Designing a nanobody against PduM

The target is microcompartment protein PduM from Gammaproteobacteria, possibly a single domain of it: MNQQTSTQIFVNGECANVQVKDLILGINHLMTQIEKPQLITVIRVILPDPFLLKALFSFDVSLPAIQTLFDAIAIGIKIELVVHRQLLPMLSVDSLVSLPVEITDHKGLPVEPITSSIIDYSDVALLEHCWLLTVDKPLVTYLAREHIQRHKISFITKKGGLANALGKNRWLRRRHTEN

The starting nanobody, numbered sequentially along its chain, is: QVQLQESGGGLVAAGGSLRLSCAASGNISKIFIMGWYRQAPGKERELVASIINEKVTIYADSVKGRFTISRDNAKNTVYLAMASLKPEDTAVYYCAAAERFRSGGYIWGASAWQYWGQGTQVTVSS

Predicted starting complex, target first:
Amino acid sequence: MNQQTSTQIFVNGECANVQVKDLILGINHLMTQIEKPQLITVIRVILPDPFLLKALFSFDVSLPAIQTLFDAIAIGIKIELVVHRQLLPMLSVDSLVSLPVEITDHKGLPVEPITSSIIDYSDVALLEHCWLLTVDKPLVTYLAREHIQRHKISFITKKGGLANALGKNRWLRRRHTEN
Amino acid sequence: QVQLQESGGGLVAAGGSLRLSCAASGNISKIFIMGWYRQAPGKERELVASIINEKVTIYADSVKGRFTISRDNAKNTVYLAMASLKPEDTAVYYCAAAERFRSGGYIWGASAWQYWGQGTQVTVSS
């Protein structure tokens, strides 16, 4: 789709698809860019950069885009984030569950947070083809692990600090056999 | 299973002050957002102020600078301090709250506010 540079608010049903630049002038201005703003129940932020993600999960409302998102939350609009797969390691389960947002990667796979340090079958039984965002080093029961493997569920994990979040570390090839 | 009880409403002269209280009880550990709505006669219910995850406060433009929302976590009570009151602030004020846990199936959109108080009347006379 070849869009004009000034027209980036794509609406699909009740969902407005926005970029960071659409959020910087406040919620009222954003709504003027939407034909029927009273019908919008979801704002989907497309490919936020690492700075926006860090600011959002730090509750930095001094930034206009973050203030806009919290203004939307306060009036009952659902926030969805489409996050590039390479940025998923910068997320933490504690930060995600502190915000009322949903996350998918750039190919549409949902990111599912699990706060329990023990992941059993009931935590994963209804999941398939998604990312799991967990606490560090959770205990995964045999049945949960089997379900995860069978249903193409992948862990988002940090390994060795920030370098693994930015690099191409192959922590999955270890298969948790070395710790 | 969450109960919200407002108090502190009443009659006050223009320019005056009031402080509303909303005490929450029951299964409150999952409450993510609390706030205040108001409804004047013949008008739709509108957001006045909210406090999100005990960290972020949000205000309607019409009350910004005059109203302050705060929370006392030890008492599970949210307050709305109202100053410089105007006759157009006259309304029934409702406390509201919502849960947030995604793995527990939290609710979003127009029905995101799951719990409501019964309301308290604020009347501002000239």

All structures and binding effects here are inferred by computation rather than observed.

1. Would V to E at position 56 tighten or loosen the grip on the target? Loosen it greatly, the prediction says. V56, in the binder's CDR2, rests against the target's F59, V61 and F70, whereas the mutant has no reliable pose. Burying a charge in this hydrophobic patch is probably costly. The starting design remains the baseline, meaning the best design so far.

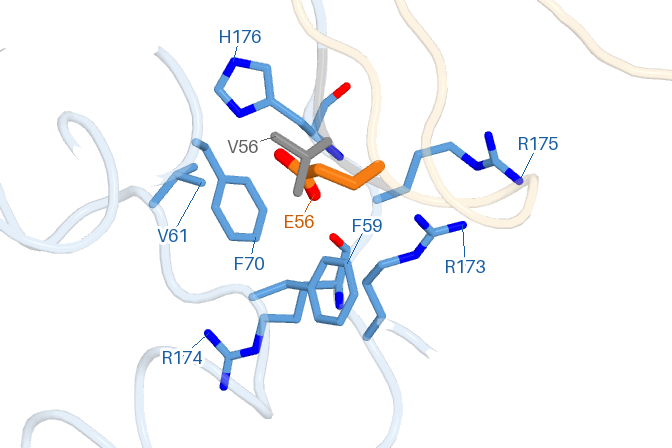
V to E at position 56 near target F59, V61 and F70, with the old side chain gray, the new one orange and target residues blue. The close-ups each come from a single predicted structure, whose polar contacts are dashed; the text goes by what most predictions agree on, which may be fewer bonds.

2. How do I to N at position 33 and R to Y at position 100 rate as changes to binding? Beneficial, by prediction, and both enter the baseline. In CDR3, Y100 keeps the arginine's hydrogen bond to the target's V97 backbone but lies against L99 and P100 instead of V97 and S98, a plausible setting for a ring. N33, in CDR1, only grazes the target. The binder's R102 also gains a hydrogen bond to the target's L96 backbone. Neither edit can be credited alone.

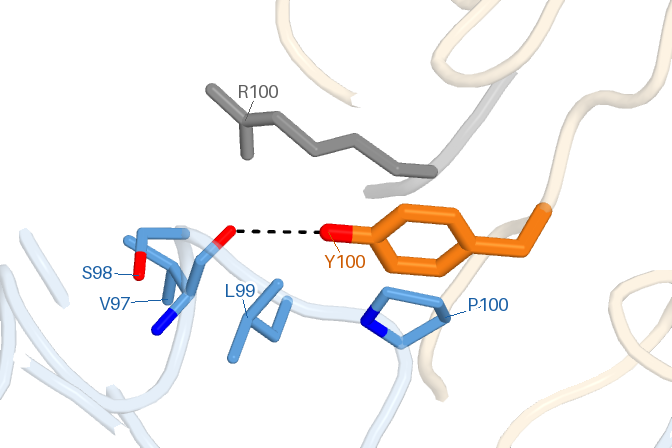
R to Y at position 100, with target V97, S98, L99 and P100.

3. How does a mutant with N to W at position 33 and R to M at position 102 compare with the baseline? It is predicted to underperform badly, and no dependable pose emerges. R102, in CDR3, hydrogen-bonds to the backbone of target L96, L99 and V101, which methionine's side chain cannot do. Tryptophan may also be too bulky beside the target's I73 and A74.

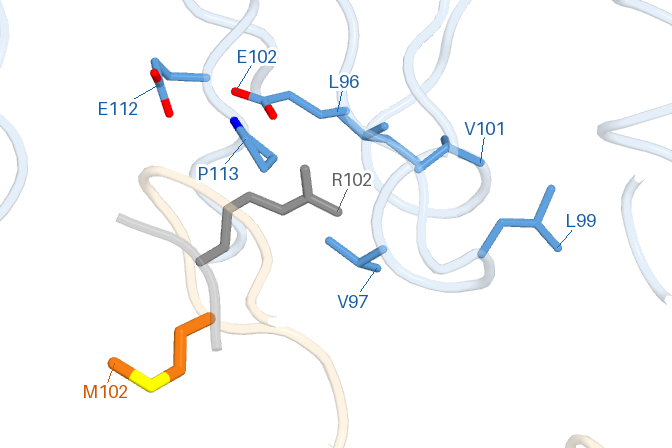
R to M at position 102, with target L96, L99, V101 and P113.

4. What is the effect on binding of R to D at position 102 with S to Q at position 111? Strongly negative, as computed. D102 loses the arginine's backbone bonds and its packing against target P113, while Q111 finds no lasting partner. The pose moves, and the binder's G105 and I107 lose hydrogen bonds, suggesting a wider disturbance of CDR3.

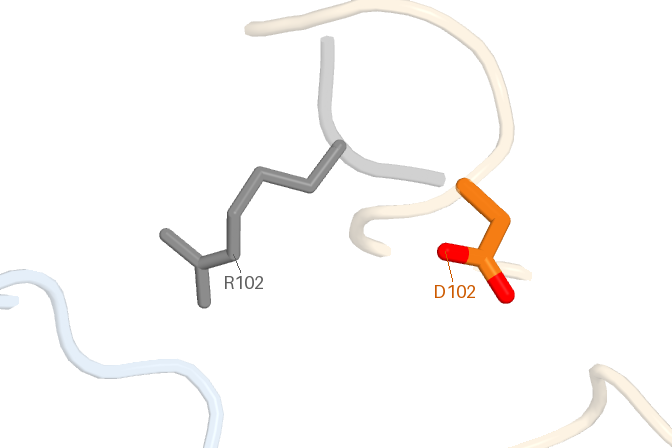
R to D at position 102, with the old binder laid onto the mutant's pose and no target residue near enough to draw.

5. Do K to L at position 55 and R to W at position 102 bring stronger binding? No, predicted binding weakens sharply, and the pose becomes uncertain. K55, in CDR2, leans on the target's F59, a contact leucine might seem suited to. Tryptophan probably cannot reproduce R102's backbone bonds, but either edit could be responsible.

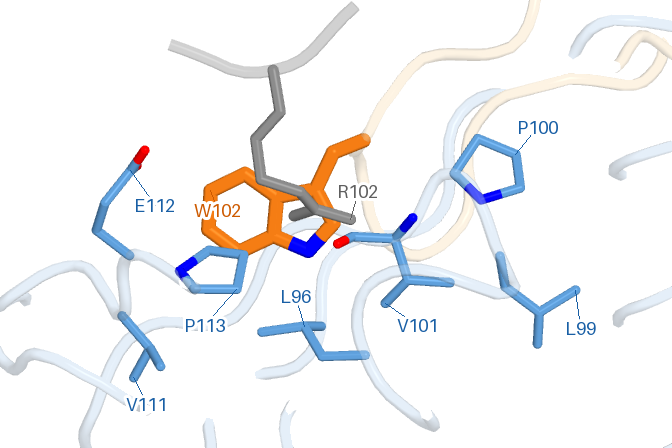
R to W at position 102, laid onto the baseline's pose, with target L96, L99, V101 and P113.

6. Would I to R at position 58 with G to Y at position 105 tighten or loosen the grip? Loosen it considerably, according to the model, which finds no convincing pose. I58, in CDR2, sits on the target helix at F70, D71 and A74, and the backbone of G105, in CDR3, bonds to target E112. Arginine may suit that largely nonpolar spot poorly despite D71, or tyrosine may distort the loop.

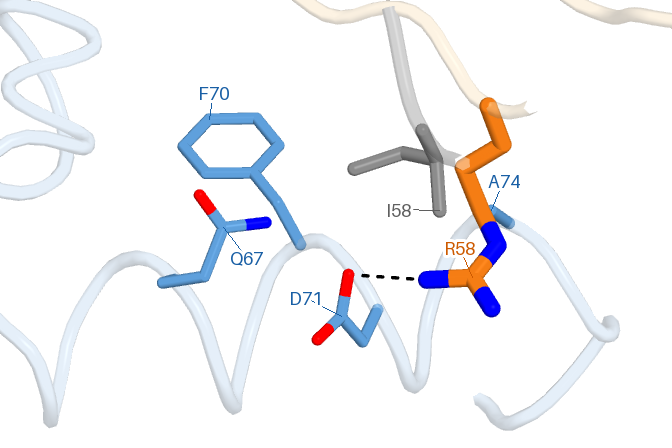
I to R at position 58, with target Q67, F70, D71 and A74.

7. How does G to R at position 109 rate? Very harmful, by prediction. This CDR3 glycine has no persistent target contact in the baseline, yet the mutant cannot be placed with confidence. Lost contacts do not explain this; perhaps the loop needs glycine's flexibility or small size.

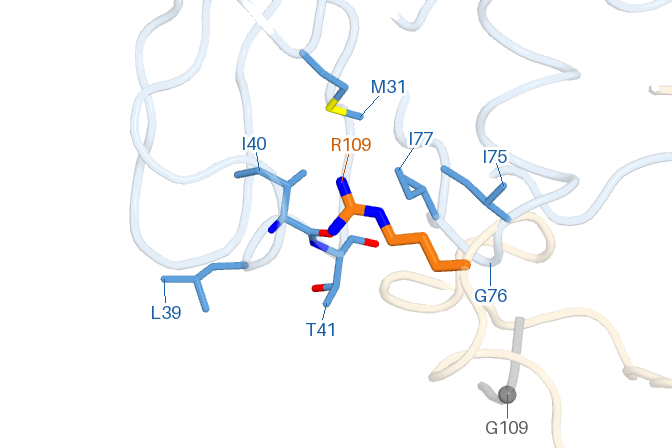
G to R at position 109, laid onto the baseline's pose, with target T41, I75, G76 and I77.

8. How does a mutant with W to Y at position 113 and Q to R at position 114 compare with the baseline? It is expected to outperform it, and both CDR3 edits are kept. Y113 preserves the tryptophan's hydrogen bond to the target's A74 backbone and adds packing against that residue, so the smaller ring may fit the helix end better. Neither Q114 nor R114 touches the target consistently, though an indirect contribution is possible.

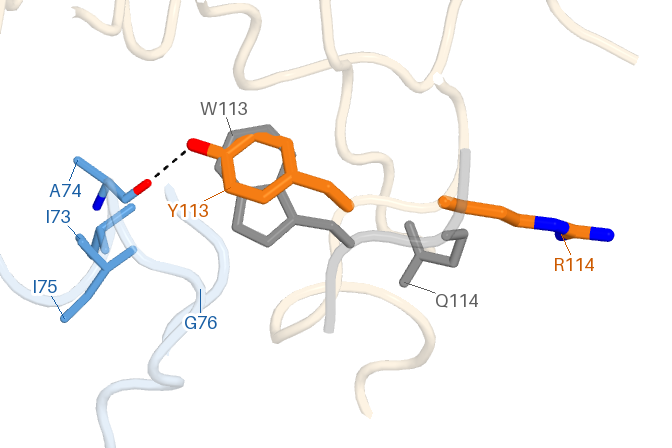
W to Y at position 113 and Q to R at position 114, with target I73, A74, I75 and G76.

9. What does F to P at position 32 do to binding? The predicted effect is positive, and proline joins the baseline. Both residues contact the target's P100, but the pose shifts. The binder's N33 now packs against target I73 and bonds to its backbone, and framework Y37 bonds to the backbone of target I75. Some contacts go, including R102's bond to target L96. A compact, rigid proline may let CDR1 settle closer to the helix.

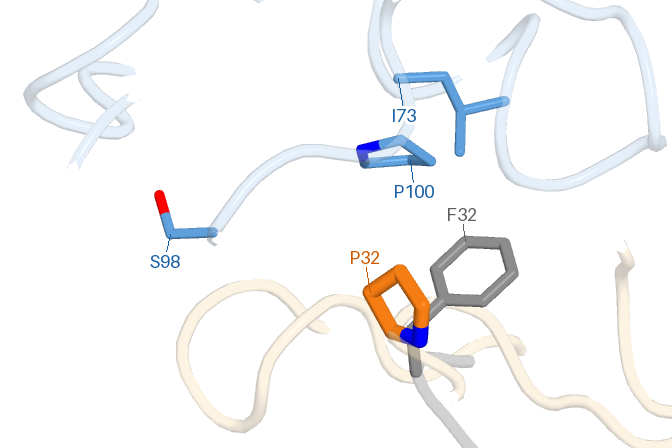
F to P at position 32, with target I73, S98 and P100.

10. Do S to Y at position 103 and Y to L at position 113 bring stronger binding? No, predicted binding roughly matches the baseline, which stays. Y103, like the serine, only brushes the target's E112. L113 keeps contact with target G76 but gives up A74 and I75, including the hydrogen bond. The binder's R102 gains a bond to the target's V101 backbone, which may compensate.

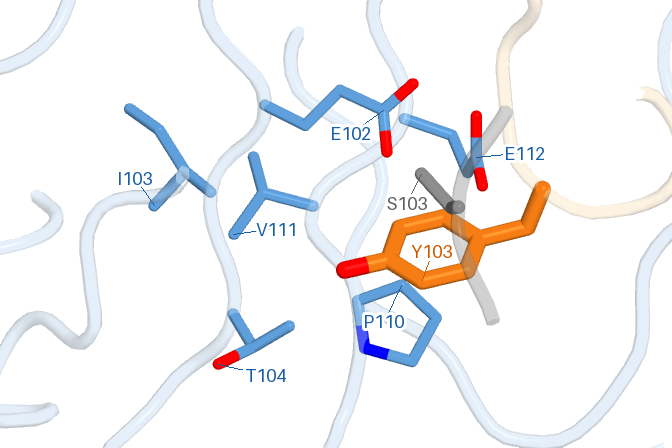
S to Y at position 103, with target E102, V111 and E112.

11. Would R to S at position 102 with Y to F at position 113 tighten or loosen the grip? Loosen it markedly, in the prediction. Without the hydroxyl, F113 loses the bond to target A74 and rests only on G76. Yet leucine lost the same contacts in a mutant that held level. That points toward S102, although R102 by now only skims the target's E102, so the contacts leave the drop largely unexplained.

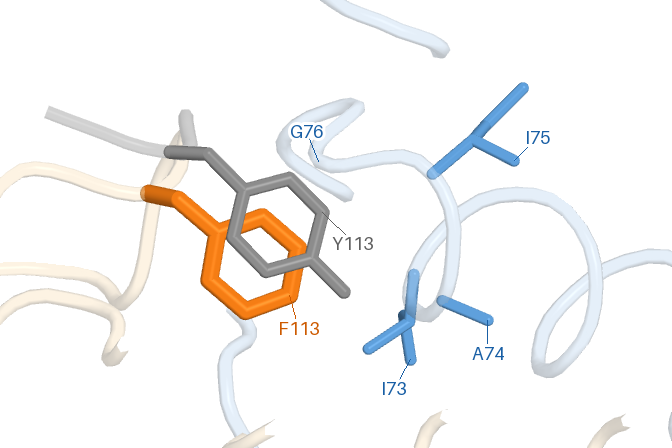
Y to F at position 113, with target I73, A74, I75 and G76.

12. How do P to Y at position 32 and Y to R at position 106 rate? Harmful, as modelled. Y32 still meets the target's P100, but the pose shifts and N33 no longer packs against target I73, consistent with a large ring undoing proline's benefit. In CDR3, R106 also loses the tyrosine's contact with target V42, so the cost may be shared.

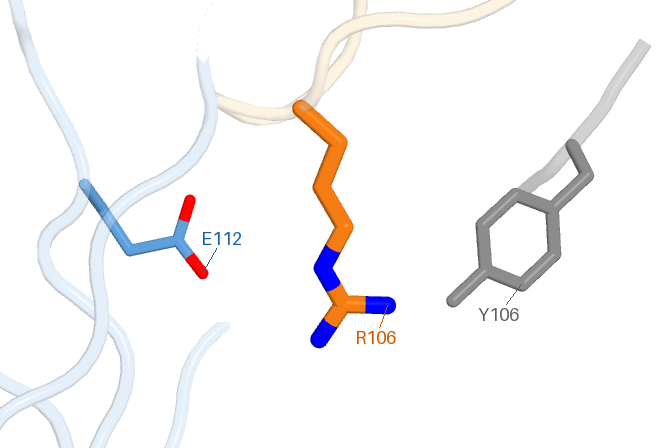
Y to R at position 106 near target E112, with the old binder laid onto the mutant's pose.

13. How does A to L at position 110 compare with the baseline? It is predicted to underperform. A110 lightly touches the target's T41, and leucine gains no stable contact. The binder's F101 and A112 lose their packing against target E102 and K78, respectively, suggesting that the extra bulk unsettles CDR3.

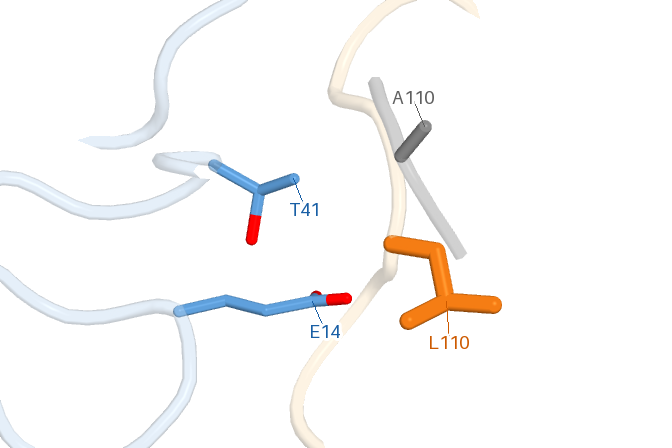
A to L at position 110 near target E14 and T41, with the old binder laid onto the mutant's pose.

14. What is the effect of N to G at position 33 with A to M at position 112? Strongly negative, the model indicates. G33 gives up the asparagine's packing and hydrogen bond at target I73. M112 reaches target I73 and P100 but loses the alanine's backbone bond with G76, and the pose moves. The new hydrophobic contacts apparently do not repay these losses.

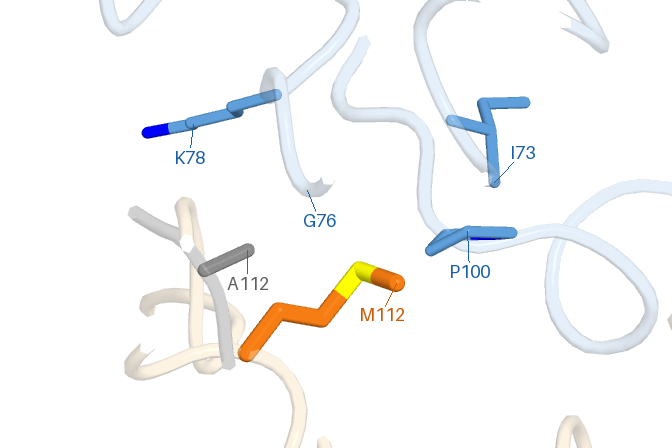
A to M at position 112, with target I73, G76, K78 and P100.

15. Do N to S at position 53 and R to H at position 102 bring stronger binding? Yes, stronger binding is predicted, and both are carried forward. In CDR2, the smaller S53 retains the contact with target F59 and the bond to the S98 backbone. H102 nestles against target L96 and P113, whereas the arginine had little contact left. Its compact polar ring may suit the shifted pose, though the edits are not tested separately.

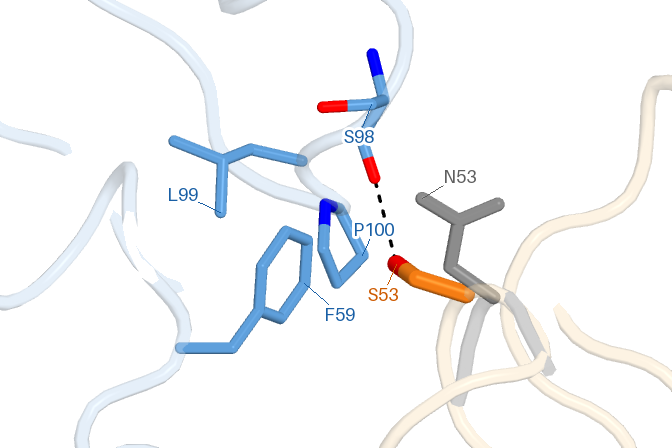
N to S at position 53, with target F59, S98, L99 and P100.

16. Would G to L at position 104 with S to I at position 111 tighten or loosen the grip? Loosen it substantially, by prediction. Both original CDR3 residues lie just within reach of the target. L104 meets target D123 and I111 finds no steady partner, while the pose changes and CDR1 loses its hold on target I73 and P100. The bulkier side chains may reshape the loop.

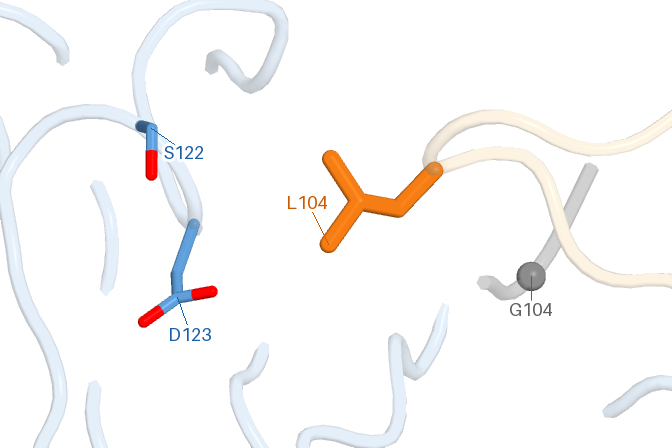
G to L at position 104 near target S122 and D123, with the old binder laid onto the mutant's pose.

17. How do S to K at position 53 and S to R at position 103 rate? Very harmful, as computed. K53 lies against the target's F59 and S98 but lacks the hydrogen bond that both serine and asparagine make, a plausible cost. R103 merely grazes target S122, and the binder's I52 loses contact with target A74.

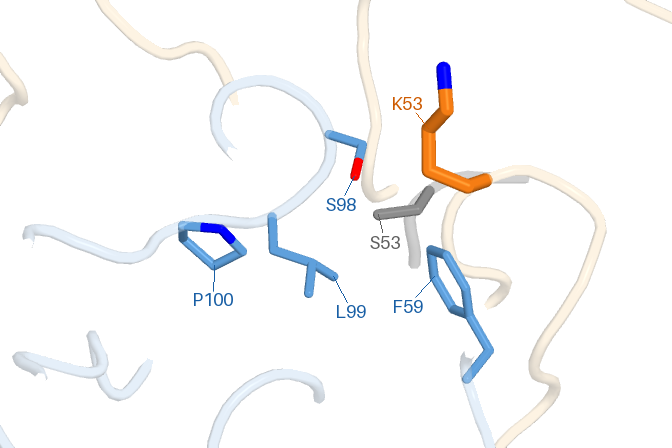
S to K at position 53, with target F59, S98, L99 and P100.

The best design overall is mutant 15, which carries P32, N33, S53, Y100, H102, Y113 and R114. It is predicted to bind far better than the start, with a confidently modelled interface: QVQLQESGGGLVAAGGSLRLSCAASGNISKIPNMGWYRQAPGKERELVASIISEKVTIYADSVKGRFTISRDNAKNTVYLAMASLKPEDTAVYYCAAAEYFHSGGYIWGASAYRYWGQGTQVTVSS

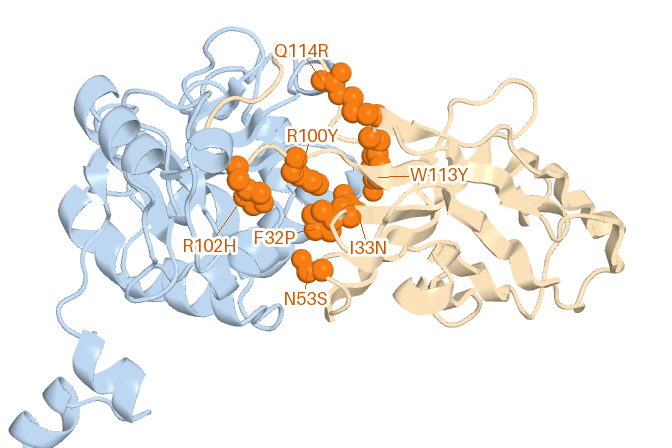
The final complex, with the target pale blue, the binder pale orange and side chains that differ from the start as orange spheres.

The predictions favor a binder that covers the target's F59, V61, F70, A74 and I75 with hydrophobic side chains, here L47, I52, V56 and I58. Around these, they favor polar groups that reach the target's backbone: N33 to I73, S53 to S98 and Y113 to A74, though the last appears dispensable. The binder's P32 and Y100 rest on target P100, and H102 on target L96 and P113. Further along CDR3, Y106 bonds to target E80, while the loop's backbone bonds to target E14, G76 and K78.

The predictions disfavor a negative charge at binder position 56 and large side chains at 109 and 110. Paired edits suggest similar caution about charge at 53 and 58, bulk at 32, 104, 105, 111 and 112, and replacing N33. At 102, only mutants with arginine or histidine fare well.